The target is an ester cyclase from Alphaproteobacteria.

Target sequence: MASFHDIATRWLDLWNGDTTALDAIVAESVITHAVLIGQVTEEPMIGRDALGSWIAQMQAAMPALRFSVEVGPLIDGDLIALRWRVQGEHGAARVSFTGTDMLRVAGERIVEYWVNSDTSLMMAQMQAASPPS

Starting binder sequence: SDSDASKVLVELIYFYLKFQFGDAEVLARLFKIAVDDDDEEIDKLDPNDPDVRRYRYLRDLFEEFGLSEEDKEEIFRKLLQ

The predicted pose of the binder on its target:
């Protein structure tokens, strides 16, 4: 029987490349709430396969990407909340930014996921890399 | 050098487009049209289409960052791989 702390640990393992965690801790019908840069609607991503594909795309884009927990996990009722940092390098590019995850758990599996990433920090990194105009 | 800074910016833009949840293939097609200097074709698209609005936002961002045509072409190439 997986504790909420165990689920939070496996969640970070998943984002750090342990794909066996996906089927173990994520419900098939998981709902993912993430707002994209430039997006004008808040339509969620539906399903475990879609979430897994998104995670795989991230790992392929920057294989040295590493997530760590900065705050939490905080557990209250059926919710896990945590603040993470991700860091990575690819060639001359360096990525470091933060976000907050909220995960709702039912039947020892994540059934709903809300993420807010620090898009202002992402924009600042792109602006700092821009050639002088 | 400007070339080194440009390489870093291209990788950051590519990564952040991939990091964002969405249909990257549609964006890659719209970028291809823009790189081929067919902005008139973009202007004919429905301005209320969410993909067109998202593309226009990112296009304006690219111009703010001062990307060369070569850099835009490299982003297009990376997105379609």
């Amino acid at each position: 029987m997986a504790s909420f702390h165990d689920i939070a640990t496996r969640w970070l393992d998943l984002w750090n490349g342990d794909t066996t965690a996906l089927d173990a801790i994520v419900a098939e019908s998981v709902i993912t709430h993430a707002v994209l840069i430039g997006q004008v609607t808040e339509e969620p991503m539906i399903g475990r396969d879609a979430l897994g594909s998104w995670i795989a795309q991230m790992q392929a884009a920057m294989p040295a990407l590493r997530f760590s927990v900065e705050v939490g996990p905080l557990i209250d009722g059926d919710l896990i909340a945590l603040r993470w940092r991700v860091q990575g390098e690819h060639g001359a590019a360096r990525v470091s930014f933060t976000g907050t995850d909220m995960l709702r758990v039912a039947g020892e599996r994540i059934v709903e996921y809300w993420v807010n990433s620090d898009t202002s920090l992402m924009m600042a990194q792109m602006q700092a890399a821009s050639p002088p105009s | 050098s400007d070339s080194d800074a440009s390489k870093v910016l291209v990788e950051l833009i590519y990564f952040y487009l991939k990091f964002q949840f969405g249909d990257a293939e549609v964006l890659a097609r719209l970028f291809k049209i823009a790189v081929d200097d067919d902005d008139e074709e973009i202007d004919k698209l429905d301005p209320n289409d969410p993909d067109v609005r998202r593309y226009r936002y990112l296009r304006d961002l690219f111009e703010e960052f001062g990307l060369s045509e070569e850099d835009k072409e490299e982003i297009f190439r990376k997105l379609l791989q």

All structures and binding effects described here are predicted by computation, and none has been measured in the laboratory.

## Step 1: L12W, Y16F, R53L

Together, the binder mutations L12W, Y16F and R53L are predicted to impair binding. In the starting design, L12 of helix 1 lies against target A93, Q125 and M126. Y16, a turn further on, touches target V95, F97, M122 and M126 and hydrogen-bonds to Q125, while R53 of helix 4 rests on target V40. The variant has no reliable bound model, so its contacts are unknown. Tryptophan may crowd the space around position 12, and phenylalanine lacks tyrosine's hydroxyl, but no single cause can be assigned. The starting design remains the template, the best design so far and the basis for the next step.

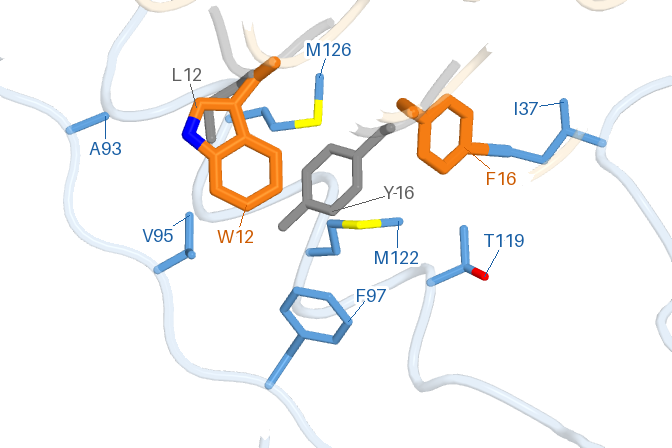
L12W and Y16F near target A93, V95, F97, M122 and M126, with old side chains in gray, new ones in orange and target residues in blue. These views use one predicted model apiece and draw its polar contacts as dashes; the discussion ignores those that don't recur across predictions.

## Step 2: L58H

L58H leaves predicted binding essentially unchanged. The leucine, in binder helix 4, only grazes target I37, and the histidine is similarly distant from target I37 and G38. With so little contact either way, the added polarity probably matters little to the interface. The mutation is not retained.

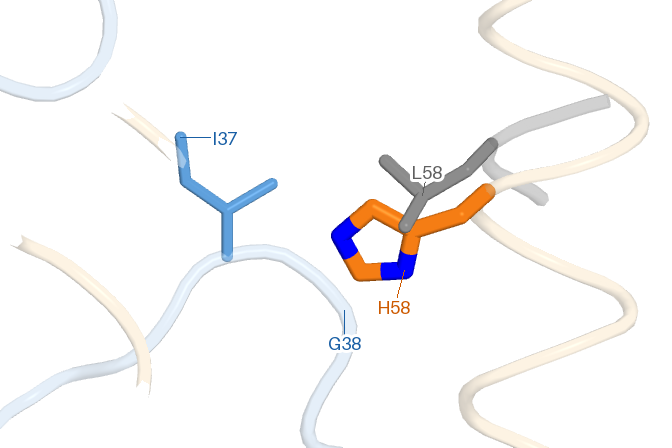
L58H beside target I37 and G38.

## Step 3: L12Y, I13M, Q20L

The combination of L12Y, I13M and Q20L, all in binder helix 1, is predicted to impair binding. In the template, L12 and I13 both meet target M126, while Q20 lies against target L36 and hydrogen-bonds to the backbone of I37. A leucine side chain cannot form such a bond, and tyrosine again puts a large ring at position 12. Either could contribute, although the variant cannot be placed on the target with enough certainty to tell. The template stands.

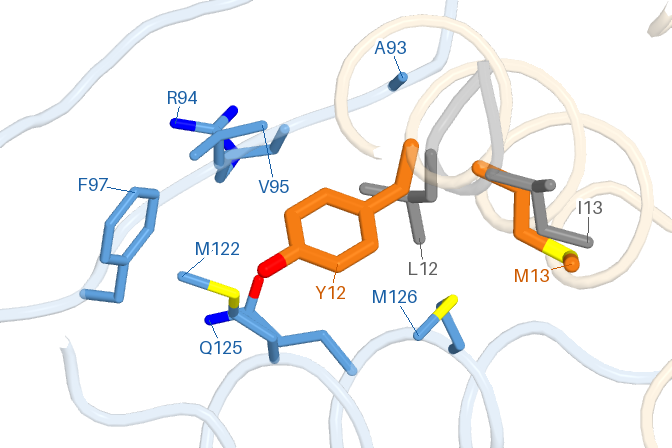
L12Y and I13M, with the variant laid onto the earlier design's pose, near target A93, V95, M122, Q125 and M126.

## Step 4: K18A

K18A is predicted to improve binding greatly. The lysine, in binder helix 1, lies against target A61. The alanine instead sits against Q57 on the same target helix and hydrogen-bonds to it through its own backbone. Elsewhere, binder V8, F15 and F21 gain contact with target A93, M122 and I37, respectively, while L12 leaves target Q125 and Y16 leaves target V95 and F97.

These scattered changes suggest that removing a long, charged side chain lets the whole helix settle into a better position. Alanine also favors helical structure. The variant becomes the template.

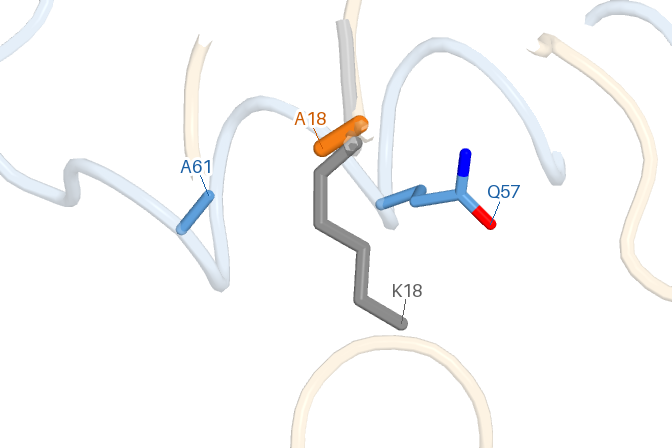
K18A beside target Q57 and A61.

## Step 5: D46P, Y57F, F76Y

Introducing D46P, Y57F and F76Y is predicted to improve binding. Only binder position 57, in helix 4, touches the target consistently. Its tyrosine meets target G38, whereas the phenylalanine meets I37, a hydrophobic partner suited to a ring without a hydroxyl. Binder Q20 gains a backbone-to-backbone hydrogen bond with target I37, and binder E11 and R53 reach target H90 and G38, respectively.

P46 in a loop and Y76 in helix 5 could act through the binder's own fold, so the gain cannot be credited to Y57F alone. All three mutations enter the template.

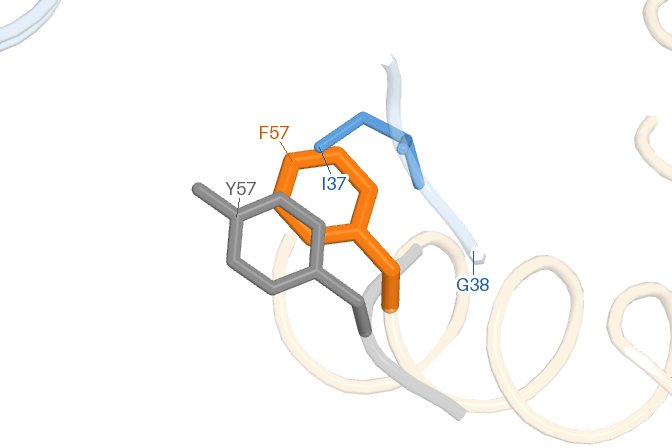
Y57F beside target I37 and G38.

## Step 6: E11A

With E11A, predicted binding stays about the same. The glutamate, in binder helix 1, hydrogen-bonds to target H90 and touches both H90 and A93. Alanine keeps only the nonpolar contact with H90, and binder Q20 picks up target T119. The hydrogen bond thus seems dispensable, perhaps because water competes well for these polar groups. The template keeps E11.

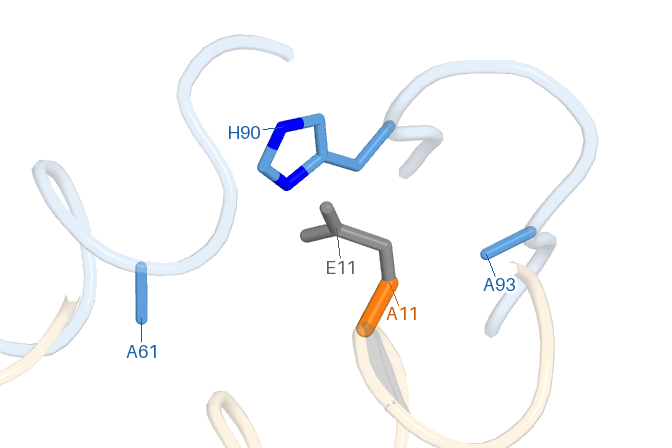
E11A near target A61, H90 and A93.

## Step 7: R54A

R54A is predicted to improve binding. The arginine, in binder helix 4, lies against target I37 and hydrogen-bonds to its backbone, while the alanine scarcely reaches I37 or G38. However, binder F21, V26 and P50 all gain contact with target G38. Binder Q20 stops packing against target I37, and R53 moves away from target G38 and V40.

Glycine has no side chain and allows a close approach, so a plausible reading is that removing the arginine lets this target loop nestle into the binder, outweighing the lost hydrogen bond. A54 is carried forward.

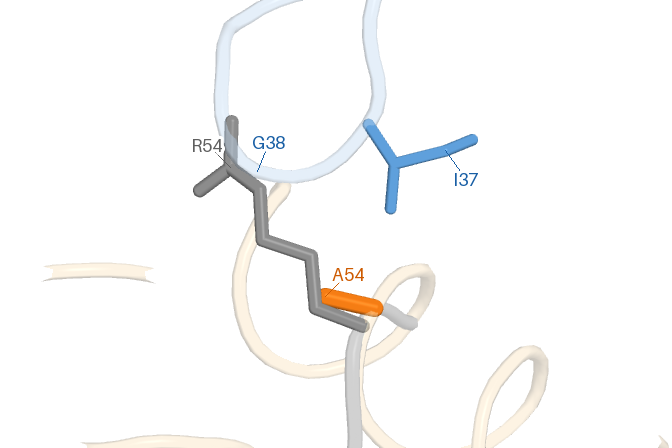
R54A beside target I37 and G38.

## Step 8: F19H, F21L, A54I

Applied together, F19H, F21L and A54I are predicted to impair binding. Binder F19, in helix 1, contacts target M58, F97, S117, T119 and M122. Histidine keeps M58, M122 and the backbone hydrogen bond to target W54, and adds a hydrogen bond to S117, but loses F97 and T119. In the binder's adjoining loop, L21 retains target I37 and the backbone bond to Q57 but gives up G38.

Binder I54 now touches target G38, while V26 loses G38 and P50 loses both G38 and Q39. Renewed bulk at position 54 may push the target loop away, in keeping with step 7, though a polar ring among methionines could also be costly. None of these mutations is kept.

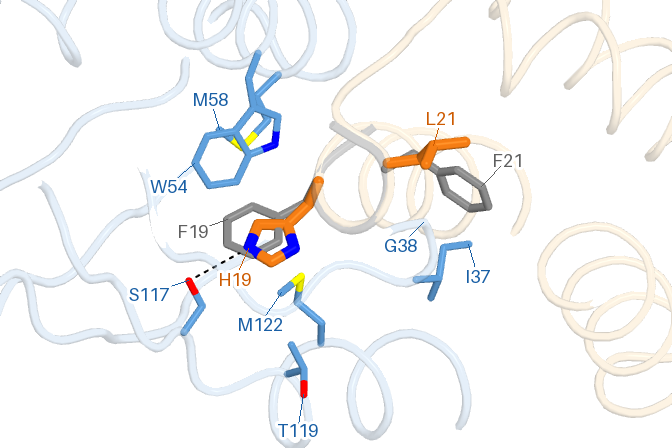
F19H and F21L near target I37, G38, W54, M58, S117 and M122.

## Step 9: Y14I, Y16T, F19L

The helix 1 mutations Y14I, Y16T and F19L are predicted to impair binding severely. Binder position 14 touches target A61 with either side chain. Y16 spans target M122, M123 and M126, whereas the shorter threonine misses M123. L19 keeps target M58, F97 and M122 but loses S117 and T119. The hydrogen bond from binder E11 to target H90 also disappears, as do the contacts of F15 with target A61 and F21 with target G38.

Threonine covers the methionine patch less fully and is less favorable in a helix, making Y16T a plausible but unisolated contributor. The template is unchanged.

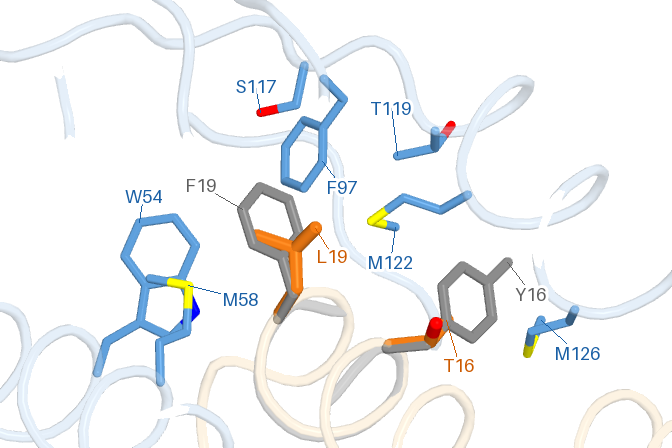
F19L and Y16T near target M58, F97, S117, T119, M122 and M126.

## Step 10: A18F

On its own, A18F is predicted to impair binding sharply. The phenylalanine reaches both target Q57 and A61, but the backbone hydrogen bond to Q57 is gone. Binder F15 loses target A61 and M122, and F19 loses target T119. Both lysine and phenylalanine therefore fare much worse than alanine here, which points to size more than charge: a large side chain probably holds helix 1 away from the target. A18 stays in the template.

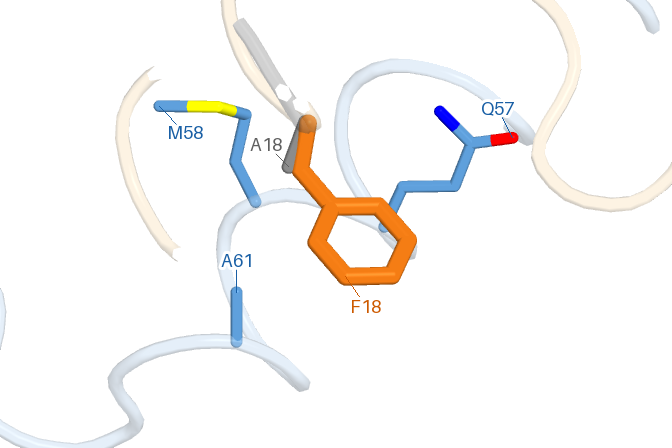
A18F beside target Q57, M58 and A61.

## Step 11: E11S, F19V, A24I

E11S, F19V and A24I are jointly predicted to improve binding. Binder S11 gives up the hydrogen bond to target H90 and only brushes the surface, a loss that step 6 suggests is tolerable. V19 keeps target M58, M122 and the backbone bond to W54, while releasing F97, S117 and T119. In binder helix 2, I24 preserves alanine's backbone bond to target Q57 and adds packing against it. Binder F21 gains a backbone bond to target W54, although P50 loses target G38.

The closer fit around target W54 and Q57 may account for the gain, but the individual contributions are unresolved. Position 19 evidently does not require a ring, so its loss alone is unlikely to explain step 9. This variant becomes the template.

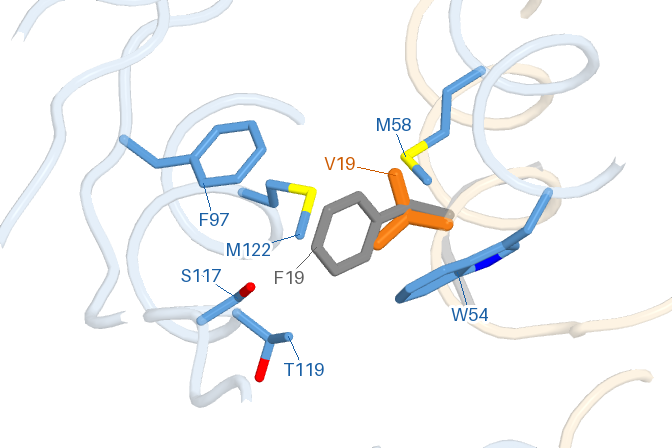
F19V near target W54, M58, F97, S117, T119 and M122.

## Step 12: S6F, I13L, F15E

The set S6F, I13L and F15E, all in helix 1, is predicted to impair binding severely. In the template, binder S6 has no persistent target contact and I13 touches target M126. F15 fills a hydrophobic pocket formed by target M58, A61, M62, L65, V95, F97 and M122. No trustworthy complex emerges for the variant. Placing a carboxylate in that pocket is the likeliest cause, although the other mutations are not tested separately. The template is retained.

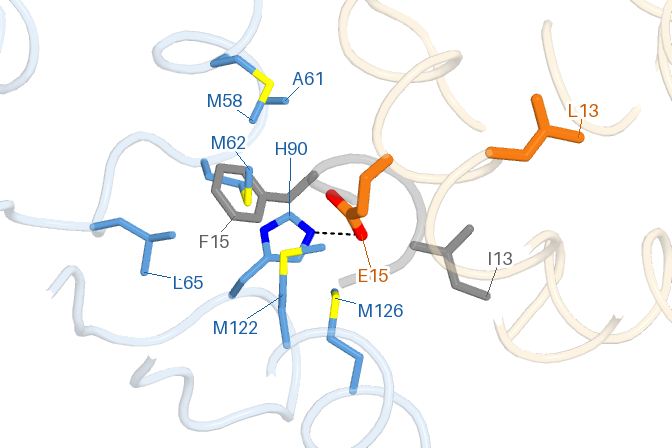
F15E and I13L near target M58, A61, M62, L65, M122 and M126.

## Step 13: Y14L, F15L, L30S

Combining Y14L, F15L and L30S is predicted to impair binding. Binder L14 still meets target A61. L15 retains target M62, L65, V95 and M122 but no longer reaches M58, A61 or F97, and binder I13 loses target M126. In binder helix 2, S30 loses leucine's faint contact with target G38.

Binder A18 gains contact with target M58 and a backbone bond to W54, apparently without compensating. Leucine suits the pocket's chemistry but may underfill it, and serine could also loosen the binder's own packing. These mutations are discarded.

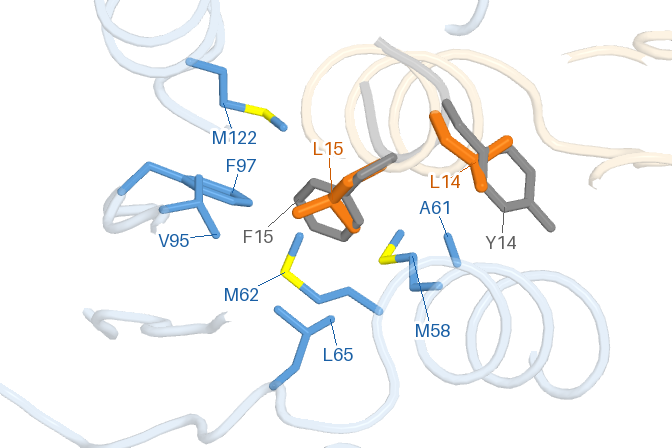
F15L and Y14L near target M58, A61, M62, L65, V95, F97 and M122.

## Step 14: Q20R

Q20R alone is predicted to impair binding strongly. Binder Q20, at the end of helix 1, pairs its backbone with that of target I37. Arginine could in principle make the same bond, yet the variant has no dependable bound pose, so the contacts do not explain the loss. A longer, charged side chain may fit poorly beside this hydrophobic stretch of the target loop. The template keeps Q20.

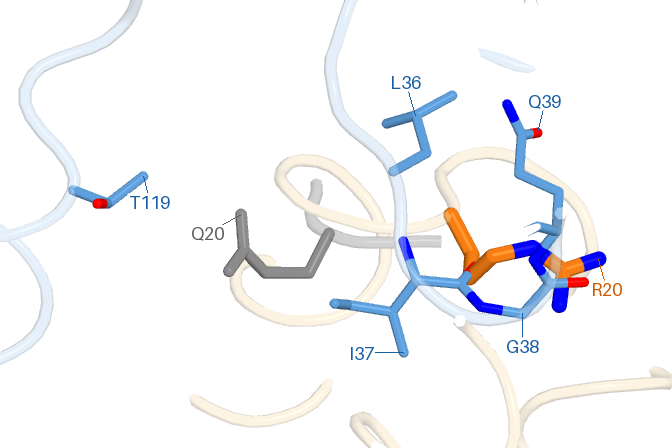
Q20R, with the variant laid onto the earlier design's pose, near target L36, I37, G38, Q39 and T119.

## Step 15: L12S, Y16H, F65I

L12S, Y16H and F65I together are predicted to impair binding markedly. In the template, all three binder residues converge on target M126. L12 also touches target A93, Y16 covers target M122 and M123, and F65 of helix 4 reaches target M123, Q127 and S130. The variant's placement is too uncertain to yield contacts. Smaller or more polar replacements probably strip much of the hydrophobic cover from this target helix at once. The template does not change.

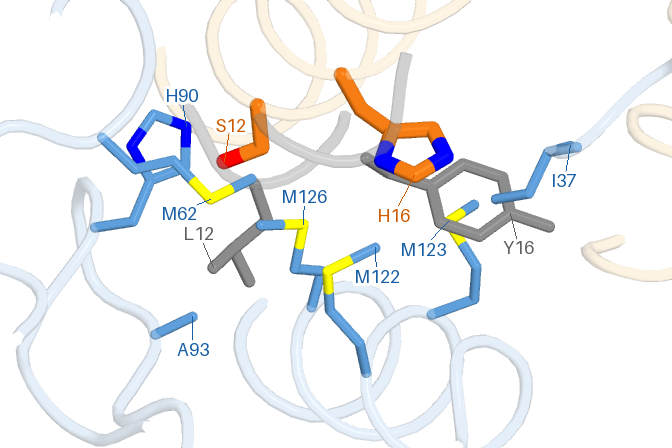
Y16H and L12S near target A93, M122, M123 and M126.

## Step 16: A5S, F15W, F65M

A5S, F15W and F65M are predicted to impair binding by a wide margin. Binder position 5, in helix 1, is marginal to the interface with either residue. W15 keeps target A61, M62 and V95 and hydrogen-bonds to the A61 backbone, but shifts from M58, L65, F97 and M122 toward G88, E89, H90, A93 and R94. Binder M65 gains a backbone bond to target S130 but loses M123. Binder L9, L12 and F21 also lose target M126, A93 and G38, respectively.

The indole may be too large to sit where phenylalanine does, although F65M could share responsibility. The template is kept.

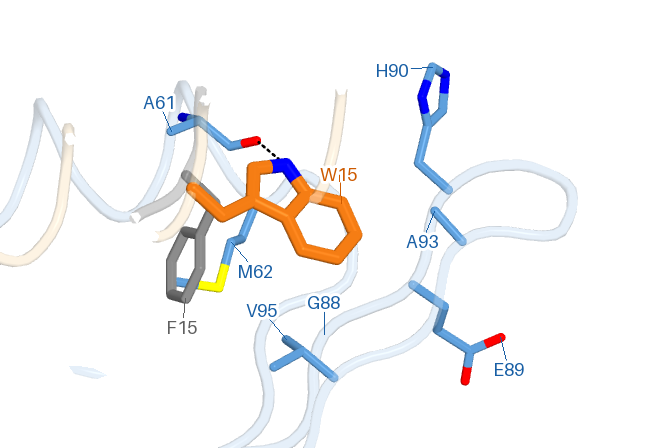
F15W near target A61, M62, G88, E89, H90, A93 and V95.

## Final design

The best design overall is the template from step 11, carrying E11S, K18A, F19V, A24I, D46P, R54A, Y57F and F76Y. Its interface is modelled with confidence, and it is predicted to bind far better than the starting design.

Final binder sequence: SDSDASKVLVSLIYFYLAVQFGDIEVLARLFKIAVDDDDEEIDKLPPNDPDVRAYRFLRDLFEEFGLSEEDKEEIYRKLLQ

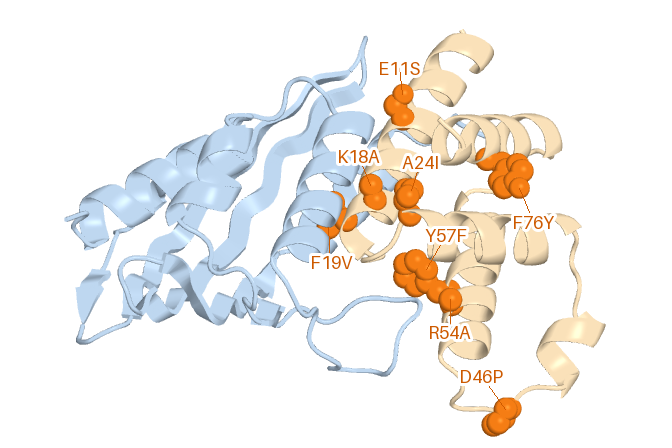
The final complex, with the target in pale blue, the binder in pale orange and side chains that differ from the start as orange spheres.

## What the predictions favor

The predictions favor a hydrophobic helix 1 centered on binder F15, which fills the pocket lined by target M58, M62, L65, V95, F97 and M122. Variants with a charged, smaller or larger residue there all fare worse. They also favor keeping binder L12, I13, Y16 and F65 around target M126 and its neighbors M122 and M123. Every replacement at these positions comes with other mutations, so the individual preferences remain inferences.

Where the binder approaches the target closely, small side chains are favored: A18 beside target Q57, and A54 beside the target loop at I37 and G38. That loop is held by binder F21, V26 and F57 and by the backbone of Q20. Compact hydrophobic residues at binder positions 19 and 24 are compatible with the backbone hydrogen bonds to target W54 and Q57, while positions 11 and 58 appear more tolerant.

The changes to avoid are bulk at binder positions 18 and 54, arginine at 20 and, less certainly, large rings at 12 or polar residues facing the target's methionines. Across these models, a close fit appears to matter more than an extra side-chain hydrogen bond.